The most distinctive residue of this site was an aspartate at the end of a helix, which met a pair of antibody arginines in the starting model. It belonged to the target, a MarR-type helix-turn-helix protein from Actinomycetes. All structures and binding effects described here were computed rather than measured.

Target: MSSTCFQLGVAGAQITRSFSLLIQHTGLTHKQVGLLAVVDADQASSQREIASQLGVTPSLVVSLVDQLASIGAVRRTRSQTDRRVQVVEITDEGRQLLRLATDAAKKLDVELHKHLSPADLQALDRLLPALLRTSSVAASNRP

Starting antibody Fv: VH: QVQLVESGPGRVKPSQTLSLTCTVSGDSVSSRFQRWNWIRQPAGKELEWIGRINNDGTTVYNPSLKSRVTISVDRSKNEFSLTLNSVTAADTAVYFCGRYNFFTHSEYWGQGTLVTVSS VL: AIQMTQSPSTLSASVGDRVTITCRASQDISIRLAWYQQKPGKAPKLLIYDADRLQSGVPTRFSGSGSGTEFTLTISSLQPDDFASYYCQQRGPVKTFGRGTKVEIK

Folding the sequences together gives this model.
Amino acid sequence: MSSTCFQLGVAGAQITRSFSLLIQHTGLTHKQVGLLAVVDADQASSQREIASQLGVTPSLVVSLVDQLASIGAVRRTRSQTDRRVQVVEITDEGRQLLRLATDAAKKLDVELHKHLSPADLQALDRLLPALLRTSSVAASNRP
Amino acid sequence: QVQLVESGPGRVKPSQTLSLTCTVSGDSVSSRFQRWNWIRQPAGKELEWIGRINNDGTTVYNPSLKSRVTISVDRSKNEFSLTLNSVTAADTAVYFCGRYNFFTHSEYWGQGTLVTVSS
Amino acid sequence: AIQMTQSPSTLSASVGDRVTITCRASQDISIRLAWYQQKPGKAPKLLIYDADRLQSGVPTRFSGSGSGTEFTLTISSLQPDDFASYYCQQRGPVKTFGRGTKVEIK
Repeated sequence: MSSTCFQLGVAGAQITRSFSLLIQHTGLTHKQVGLLAVVDADQASSQREIASQLGVTPSLVVSLVDQLASIGAVRRTRSQTDRRVQVVEITDEGRQLLRLATDAAKKLDVELHKHLSPADLQALDRLLPALLRTSSVAASNRP
Repeated sequence: QVQLVESGPGRVKPSQTLSLTCTVSGDSVSSRFQRWNWIRQPAGKELEWIGRINNDGTTVYNPSLKSRVTISVDRSKNEFSLTLNSVTAADTAVYFCGRYNFFTHSEYWGQGTLVTVSS
Repeated sequence: AIQMTQSPSTLSASVGDRVTITCRASQDISIRLAWYQQKPGKAPKLLIYDADRLQSGVPTRFSGSGSGTEFTLTISSLQPDDFASYYCQQRGPVKTFGRGTKVEIK
């Protein structure tokens, strides 16, 4: 298990599982939390914009929006600047759920940091963006 | 260790174009969850948000400036830039670039650069 | 655009005082309100986001409250480091700041 690619995959899966356990009382998946965060940040985002922000397919965004709308966490409305465009808006209920999830993320960060020095944390801040650019470079090289 | 540094001319003549660049280190302008902002502050006055560019290149501008402002990104240099056309003395301010992570709510600002609009 | 009315514009206080600063939004902004501290010659520092959430590393003597159109920043016991200007910011799609409150030593 010495491959960097494989080790990162294993670490990512473990962190995602831990996060999912910490937020299980909200009834949300980690992907649903990601969607709520994007919609909360930009307010009144189109589903195409959400897909771009999350780096996922439009069909997954439609599914996530449907799931979140069914529990009252988001709603679809018409854009106030272009009424031909449907946008996704977070509700007060969705915002409360998102707060619980971000609190859980902070708790998870505390646990992760217990085994890391300040220098290790600074190294992570440098390394994570670089690793994400490598993945983006592979995607951006497509014809 | 994220750092943002504004650069550009300290003085611009009226009716000319103000151009500033924010150089980003310790993070990527393409990173998800980041919002890249320009903010300004005239001496002794309130902060004014100019606009933002998202990691996907989408921009949102303050309506009061929208007709004159452009924010762009140069991914190869890991920079984002502000262009403000047809400047007047009212555009004299300290200009800040900023990064906001909308998931963790972490926020970084440059030190600011003074731009004076004068003849 | 959403306008933010911040009061007072200037506040004289002594170390140990309880300080209260208010912001009123021209329309309902739910909890989309941040508070910033700024010292002369420095960039603003985020203190509070989402009306009442304390930013990491900010002392607990700072607190925020409110929703809708009325918001309050409270410093429970003013410290020497707290003499600065304070700004609220509404965080809709277009961001706007209040005019600021300068907290000065009495």

Numbering runs sequentially along each chain. Antibody residues carry VH or VL, and unprefixed residues are the target's. That aspartate, D42, paired with VH R35 and VH R52. CDR-H3 lay against V33, A37, V38 and A41, while VL faced D40 and the helix bearing R95, R99 and K106. Each trial was built on the baseline, the best design up to that point.

## Trial 1

VH N54R + VL P93L was a predicted improvement on the starting design and became the baseline. In CDR-H2, the asparagine had only grazed D42 and Q53, whereas arginine formed salt bridges with D42 and E49 and lay along Q53. The CDR-L3 leucine made less contact with Q43 than proline had. A long cation reaching these carboxylates was the likelier source of the gain, though the changes were not separated.

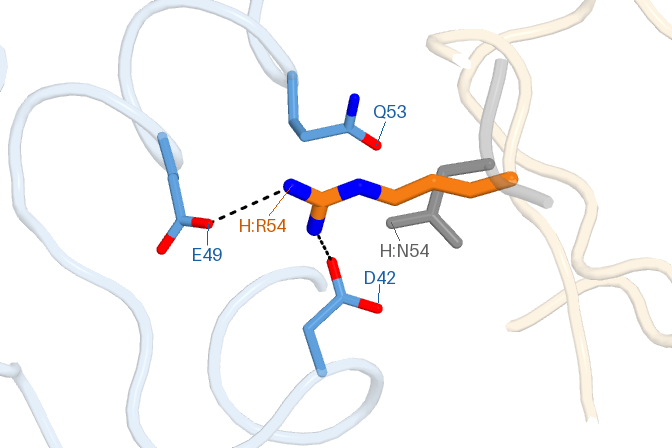
VH N54R beside D42, E49 and Q53, with the old side chain gray, the new one orange and target residues blue. In every panel, a dashed line is a polar contact in that particular model; a bond that most other predictions lack is treated as absent in the text.

## Trial 2

Under VH D56T, predicted binding was worse, and the baseline stayed. This CDR-H2 aspartate had just brushed Q53, and threonine just brushed S52. Such slight contacts did not explain the loss.

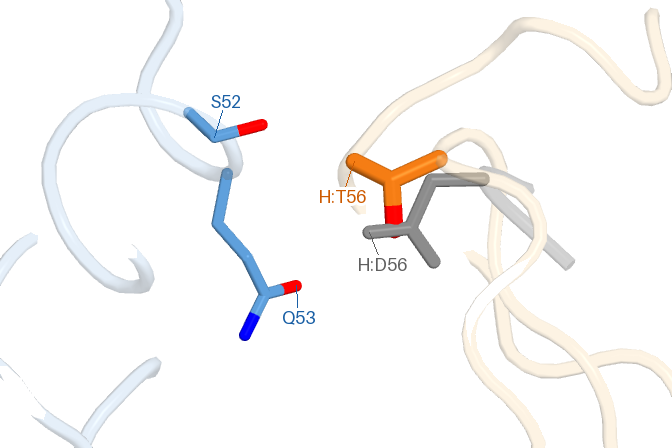
VH D56T with S52 and Q53.

## Trial 3

VH H105N + VL R32Y left the modelled grip much looser and was dropped. The CDR-L1 arginine had formed a salt bridge with D40 and hydrogen-bonded to its backbone. Tyrosine hydrogen-bonded to D40 and R95 and removed the like-charge clash with R95, but could not supply an ion pair. That may have been the cost, although the CDR-H3 change also gave up a faint touch on T102.

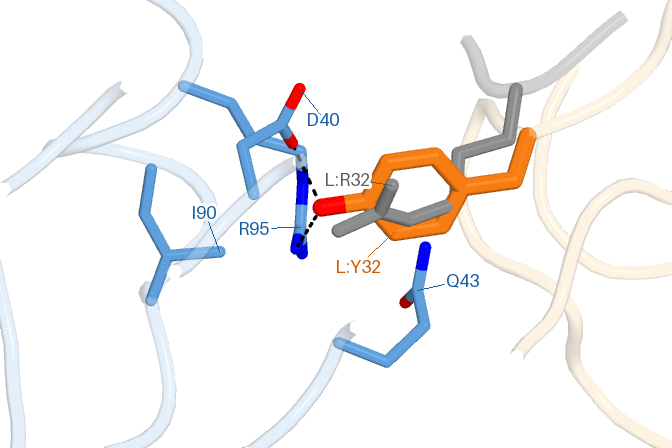
VL R32Y among D40, Q43, I90 and R95.

## Trial 4

The VL D52E + R53E variant was predicted to bind more weakly than the baseline and was set aside. In CDR-L2, VL D52 had paired with R99 and VL R53 with D103. Both salt bridges disappeared, and a new one from VL E53 to K106 apparently did not compensate. This helix carried both charges, so a wholly acidic pair probably matched it less well.

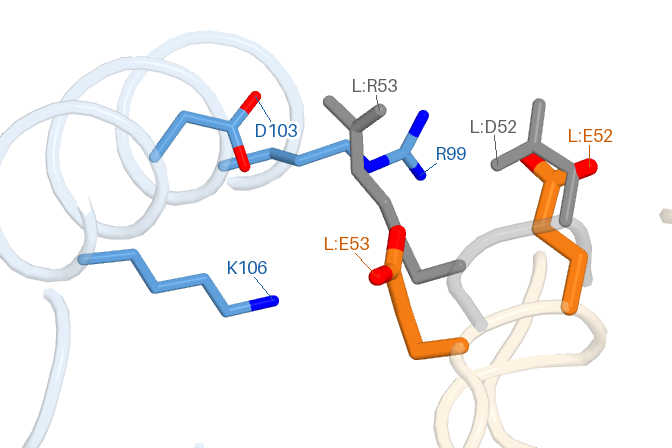
VL D52E + R53E near R99, D103 and K106.

## Trial 5

VH N101E + F102V improved predicted binding and became the baseline. Neither side chain at VH 101 made steady contact. Next to it in CDR-H3, valine kept the phenylalanine's contacts with A37 and A41 but lost V38, while VH F33 settled against V38 and L54. The smaller side chain may have let CDR-H1 approach, though an indirect effect of the glutamate could not be excluded.

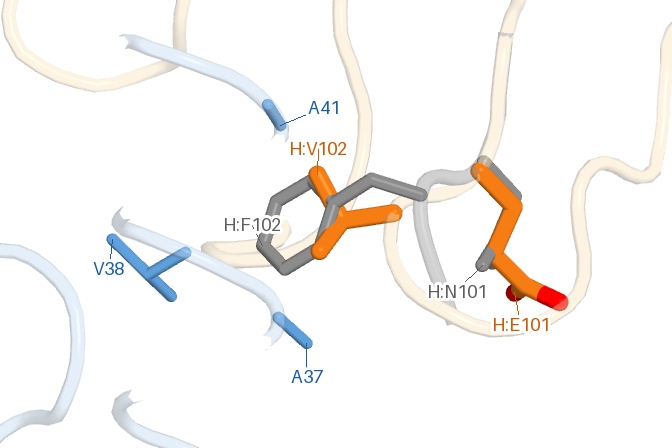
VH N101E + F102V with A37, V38 and A41.

## Trial 6

Under VH R52S + R54G, computed binding was far worse, and neither change was kept. The CDR-H2 arginines had both paired with D42, and VH R54 with E49 as well; serine and glycine scarcely reached the target. The antibody shifted, VH R35 picked up E49, and side-chain hydrogen bonds to Q53 were lost. Together, these arginines seemed to anchor the loop on the acidic patch.

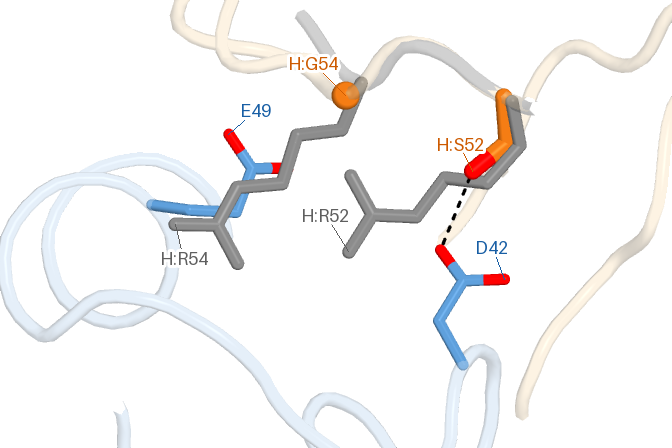
VH R52S + R54G near D42 and E49, with the old binder laid onto the new pose.

## Trial 7

VL Q55E tightened the predicted hold and was carried forward. The glutamine, at the end of CDR-L2, had made no lasting contact. Glutamate, nearly the same shape but charged, formed a salt bridge with K106, and the VH T104 backbone also gained a hydrogen bond to that lysine. Here K106 was engaged without sacrificing the pairs with R99 and D103, which probably explained the benefit.

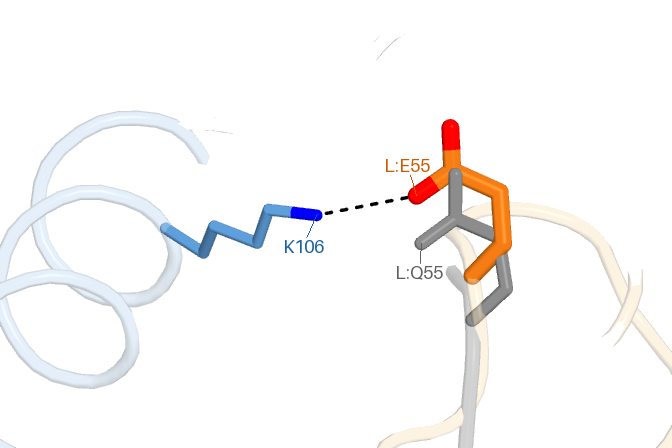
VL Q55E with K106.

## Trial 8

The VH R32M + VL S30N variant came out as the weaker binder in the prediction and was discarded. In CDR-L1, asparagine preserved the serine's hydrogen bonds to D92 and R95. In CDR-H1, the arginine had lain along Q53 and bonded to its backbone; methionine bonded to Q53 through its own backbone and leaned on L54. VH R35 lost its bond to Q53 and VH R54 its bridge to E49, suggesting a disturbed polar network.

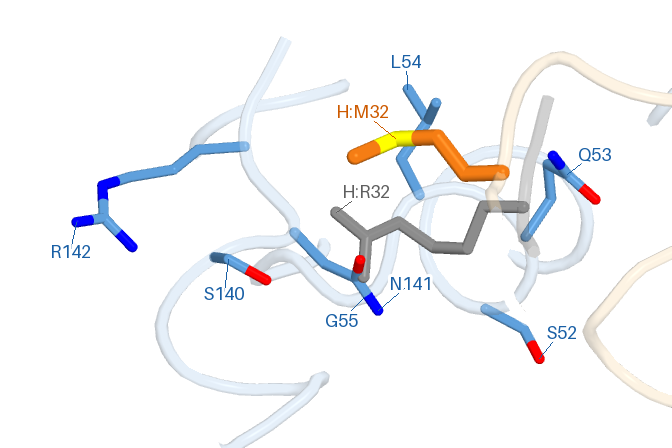
VH R32M with S52, Q53, L54, G55 and residues S140 to R142.

## Trial 9

VH R54Y + VL Y49N was a large predicted step back from the baseline, which stood. Tyrosine at VH 54 offered D42 a hydrogen bond in place of the salt bridges to D42 and E49. VL Y49, a framework residue, had rested against T102 and K106 and hydrogen-bonded to the lysine; asparagine made no steady contact. VH F103 also lost F19, V33 and L98. Either change could have contributed.

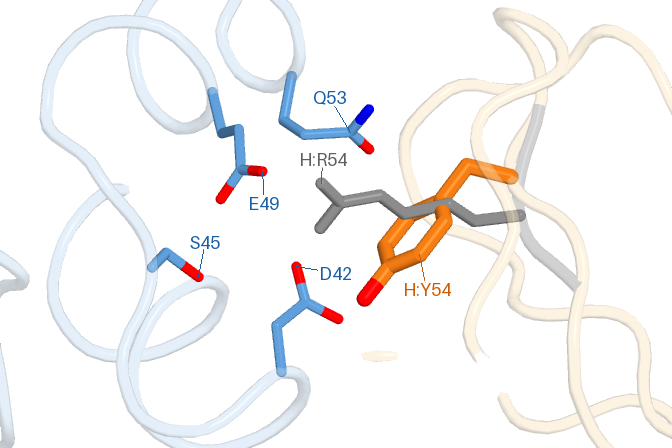
VH R54Y among D42, S45, E49 and Q53.

## Trial 10

Under VH F103R + VL Y49M, predicted binding was much worse, and both were rejected. The CDR-H3 phenylalanine had filled a largely hydrophobic pocket lined by F19, V33, A37, L98, A101, T102 and A105. Arginine kept only the backbone hydrogen bond to T102, as one might expect of a charge offered a nonpolar cavity. Methionine lost the tyrosine's contacts with T102 and K106, so the cost could not be apportioned.

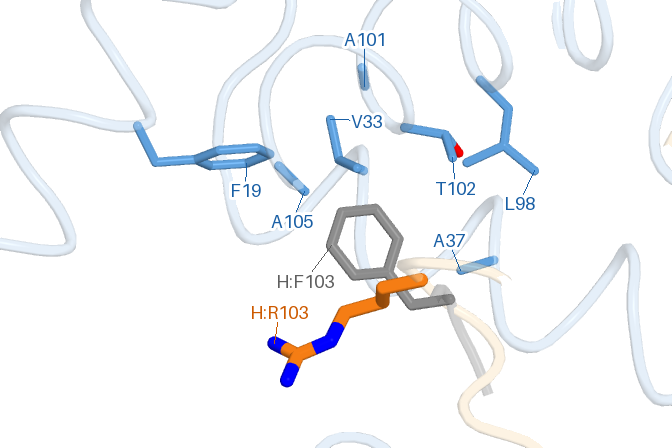
VH F103R with F19, V33, A37, L98, A101, T102 and A105.

## Trial 11

VL Y49I alone loosened the modelled hold and was not kept. Isoleucine, lacking the ring and hydroxyl, held neither T102 nor K106, and VH F103 lost A37, L98 and A101. This isolated change suggested that the tyrosine both bound the helix and helped seat the phenylalanine in its pocket.

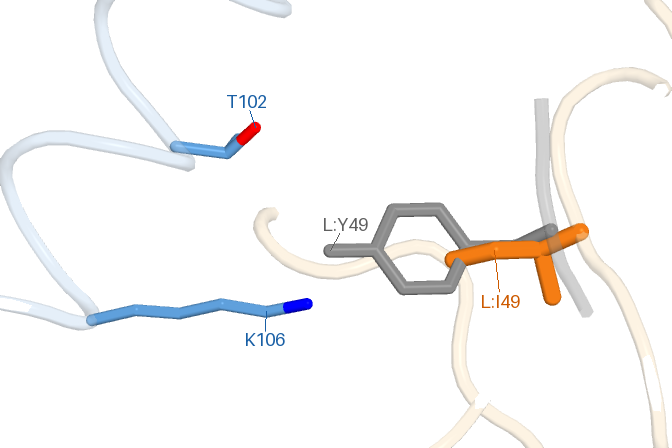
VL Y49I with T102 and K106.

## Trial 12

The VH T58I variant was predicted to bind about as well as the baseline, which was retained. Neither threonine nor isoleucine at this CDR-H2 position made steady contact, so the added hydrophobicity presumably had nothing to act on.

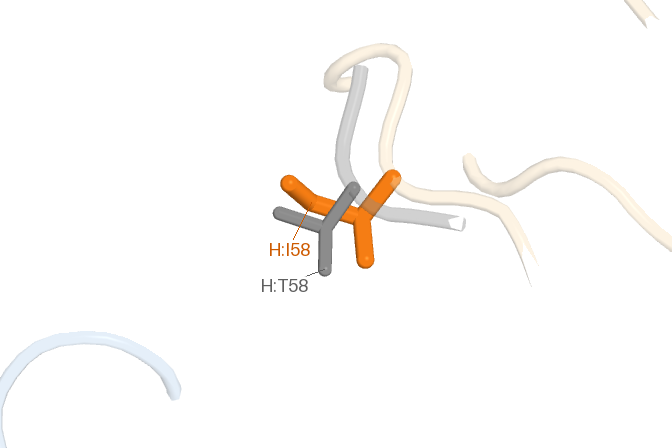
VH T58I, with no target residue near enough to be drawn.

## Trial 13

VH D27L + VL R32T was a predicted regression and was dropped. The CDR-H1 position remained marginal, with leucine just skimming P129. Threonine at VL 32 still touched R95 but gave up D40 and Q43, and VL S30 lost its hydrogen bond to R95. As with tyrosine, relieving the repulsion from R95 did not appear to repay the lost D40 salt bridge, though this change also had a companion.

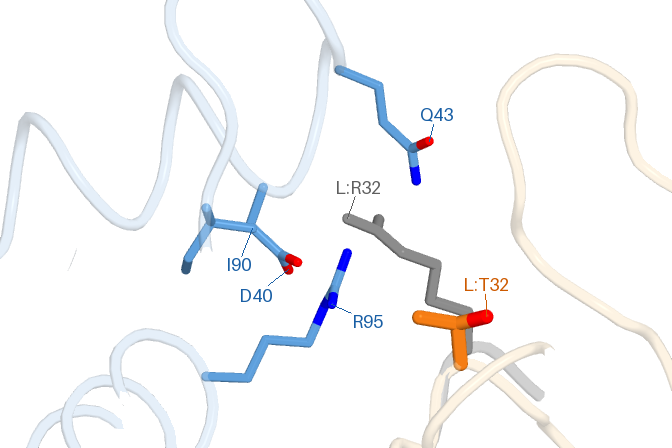
VL R32T among D40, Q43, I90 and R95.

## Trial 14

Under VH R54Y + VL L93W, computed binding was worse, and the baseline held. Where leucine had hardly met the target, tryptophan reached A44, Q80 and T81 and made backbone hydrogen bonds with D42 and Q43. However, the pose shifted, tyrosine again replaced the VH R54 salt bridges with a hydrogen bond to D42, and VH F103 lost F19, V33 and L98. The new surface apparently did not offset those central losses.

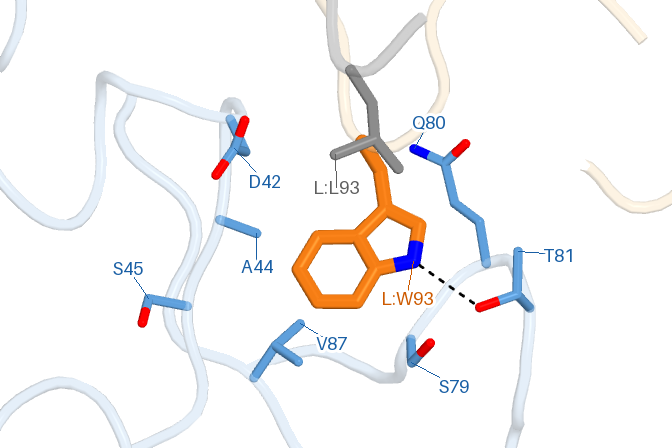
VL L93W with D42, A44, S45, S79, Q80, T81 and V87.

## Trial 15

VH S28D left the predicted hold about as it was and was not adopted. The CDR-H1 serine had rested against R133, and aspartate added a salt bridge to it, while VL Y49 lost contact with T102. The loss may have cancelled the gain, or an ion pair at the rim may simply have been worth little.

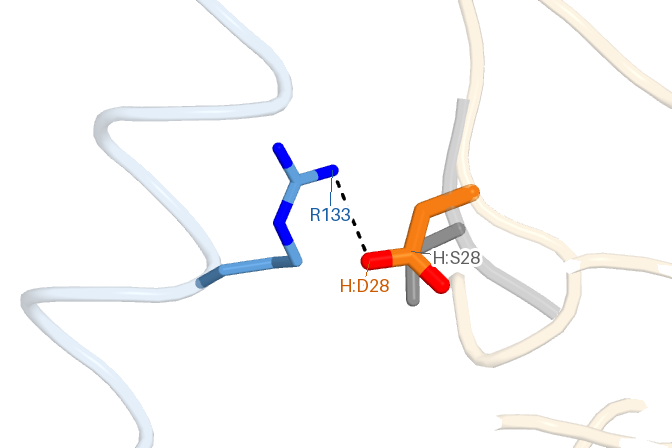
VH S28D with R133.

## Trial 16

The VH S28R + R32P variant was the weaker binder by prediction and was set aside. Arginine at VH 28 left R133, a like charge, and only grazed P129. Proline at VH 32 touched L54 but lost the arginine's bond to the Q53 backbone. As in the methionine variant, VH R54 lost E49, hinting that VH R32 helped organize this corner.

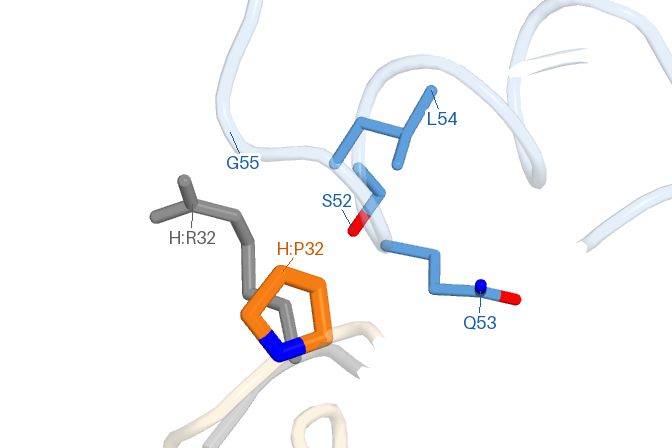
VH R32P with S52, Q53, L54 and G55.

## Trial 17

VL I31Y + Y49Q lowered predicted binding and was not kept. The CDR-L1 isoleucine had lain against R95 and R99, whereas tyrosine kept only R99. Glutamine, like every other replacement for VL Y49, made no steady contact, and VH F103 lost L98, A101 and its backbone bond to T102. This resembled VL Y49I, though the CDR-L1 change may have added to the loss.

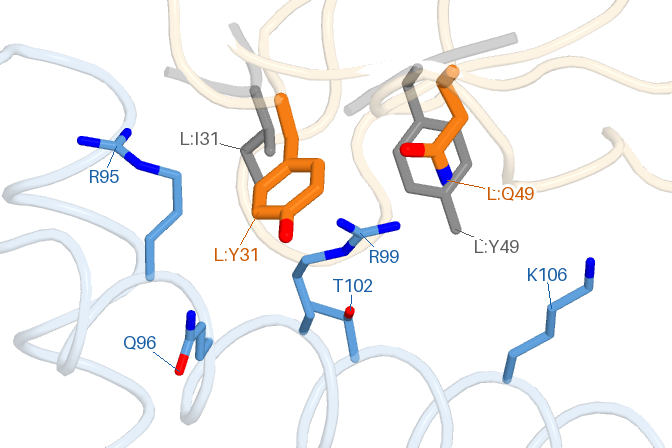
VL I31Y + Y49Q with R95, Q96, R99, T102 and K106.

## The best design

The best design was the baseline from trial 7, carrying VH N54R + N101E + F102V and VL Q55E + P93L. It was predicted to bind far better than the start, and its interface was modelled with confidence.

Final Fv: VH: QVQLVESGPGRVKPSQTLSLTCTVSGDSVSSRFQRWNWIRQPAGKELEWIGRIRNDGTTVYNPSLKSRVTISVDRSKNEFSLTLNSVTAADTAVYFCGRYEVFTHSEYWGQGTLVTVSS VL: AIQMTQSPSTLSASVGDRVTITCRASQDISIRLAWYQQKPGKAPKLLIYDADRLESGVPTRFSGSGSGTEFTLTISSLQPDDFASYYCQQRGLVKTFGRGTKVEIK

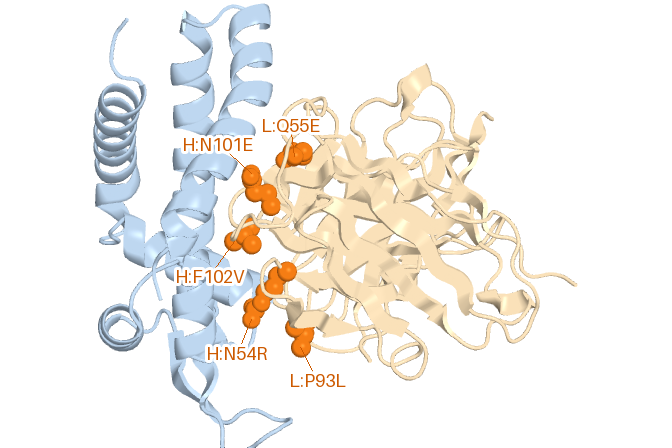
The whole final complex, target pale blue and binder pale orange, with side chains that differ from the start as orange spheres.

## What the target wanted

The predictions favored a hydrophobic anchor surrounded by matched charges. VH F103 supplied the aromatic ring for the pocket around F19, V33 and L98, with tyrosine at VL 49 against T102 and K106. A small hydrophobic residue at VH 102, tested only alongside VH E101, suited A37 and A41 and seemed to leave room for VH F33.

The acidic patch favored arginines: VH R35, R52 and R54 around D42, with VH R54 also reaching E49, and VL R32 at D40. The helix facing CDR-L2 favored mixed charges, with VL D52 for R99, VL R53 for D103 and VL E55 for K106.

The predictions argued against putting a charge into the pocket, replacing VL Y49, trading these salt bridges for neutral contacts, or disturbing VH R32 and VH D56. Changes at VH 58 or a new salt bridge to R133 offered little, and extra contacts at the edge did not make up for loosening the center.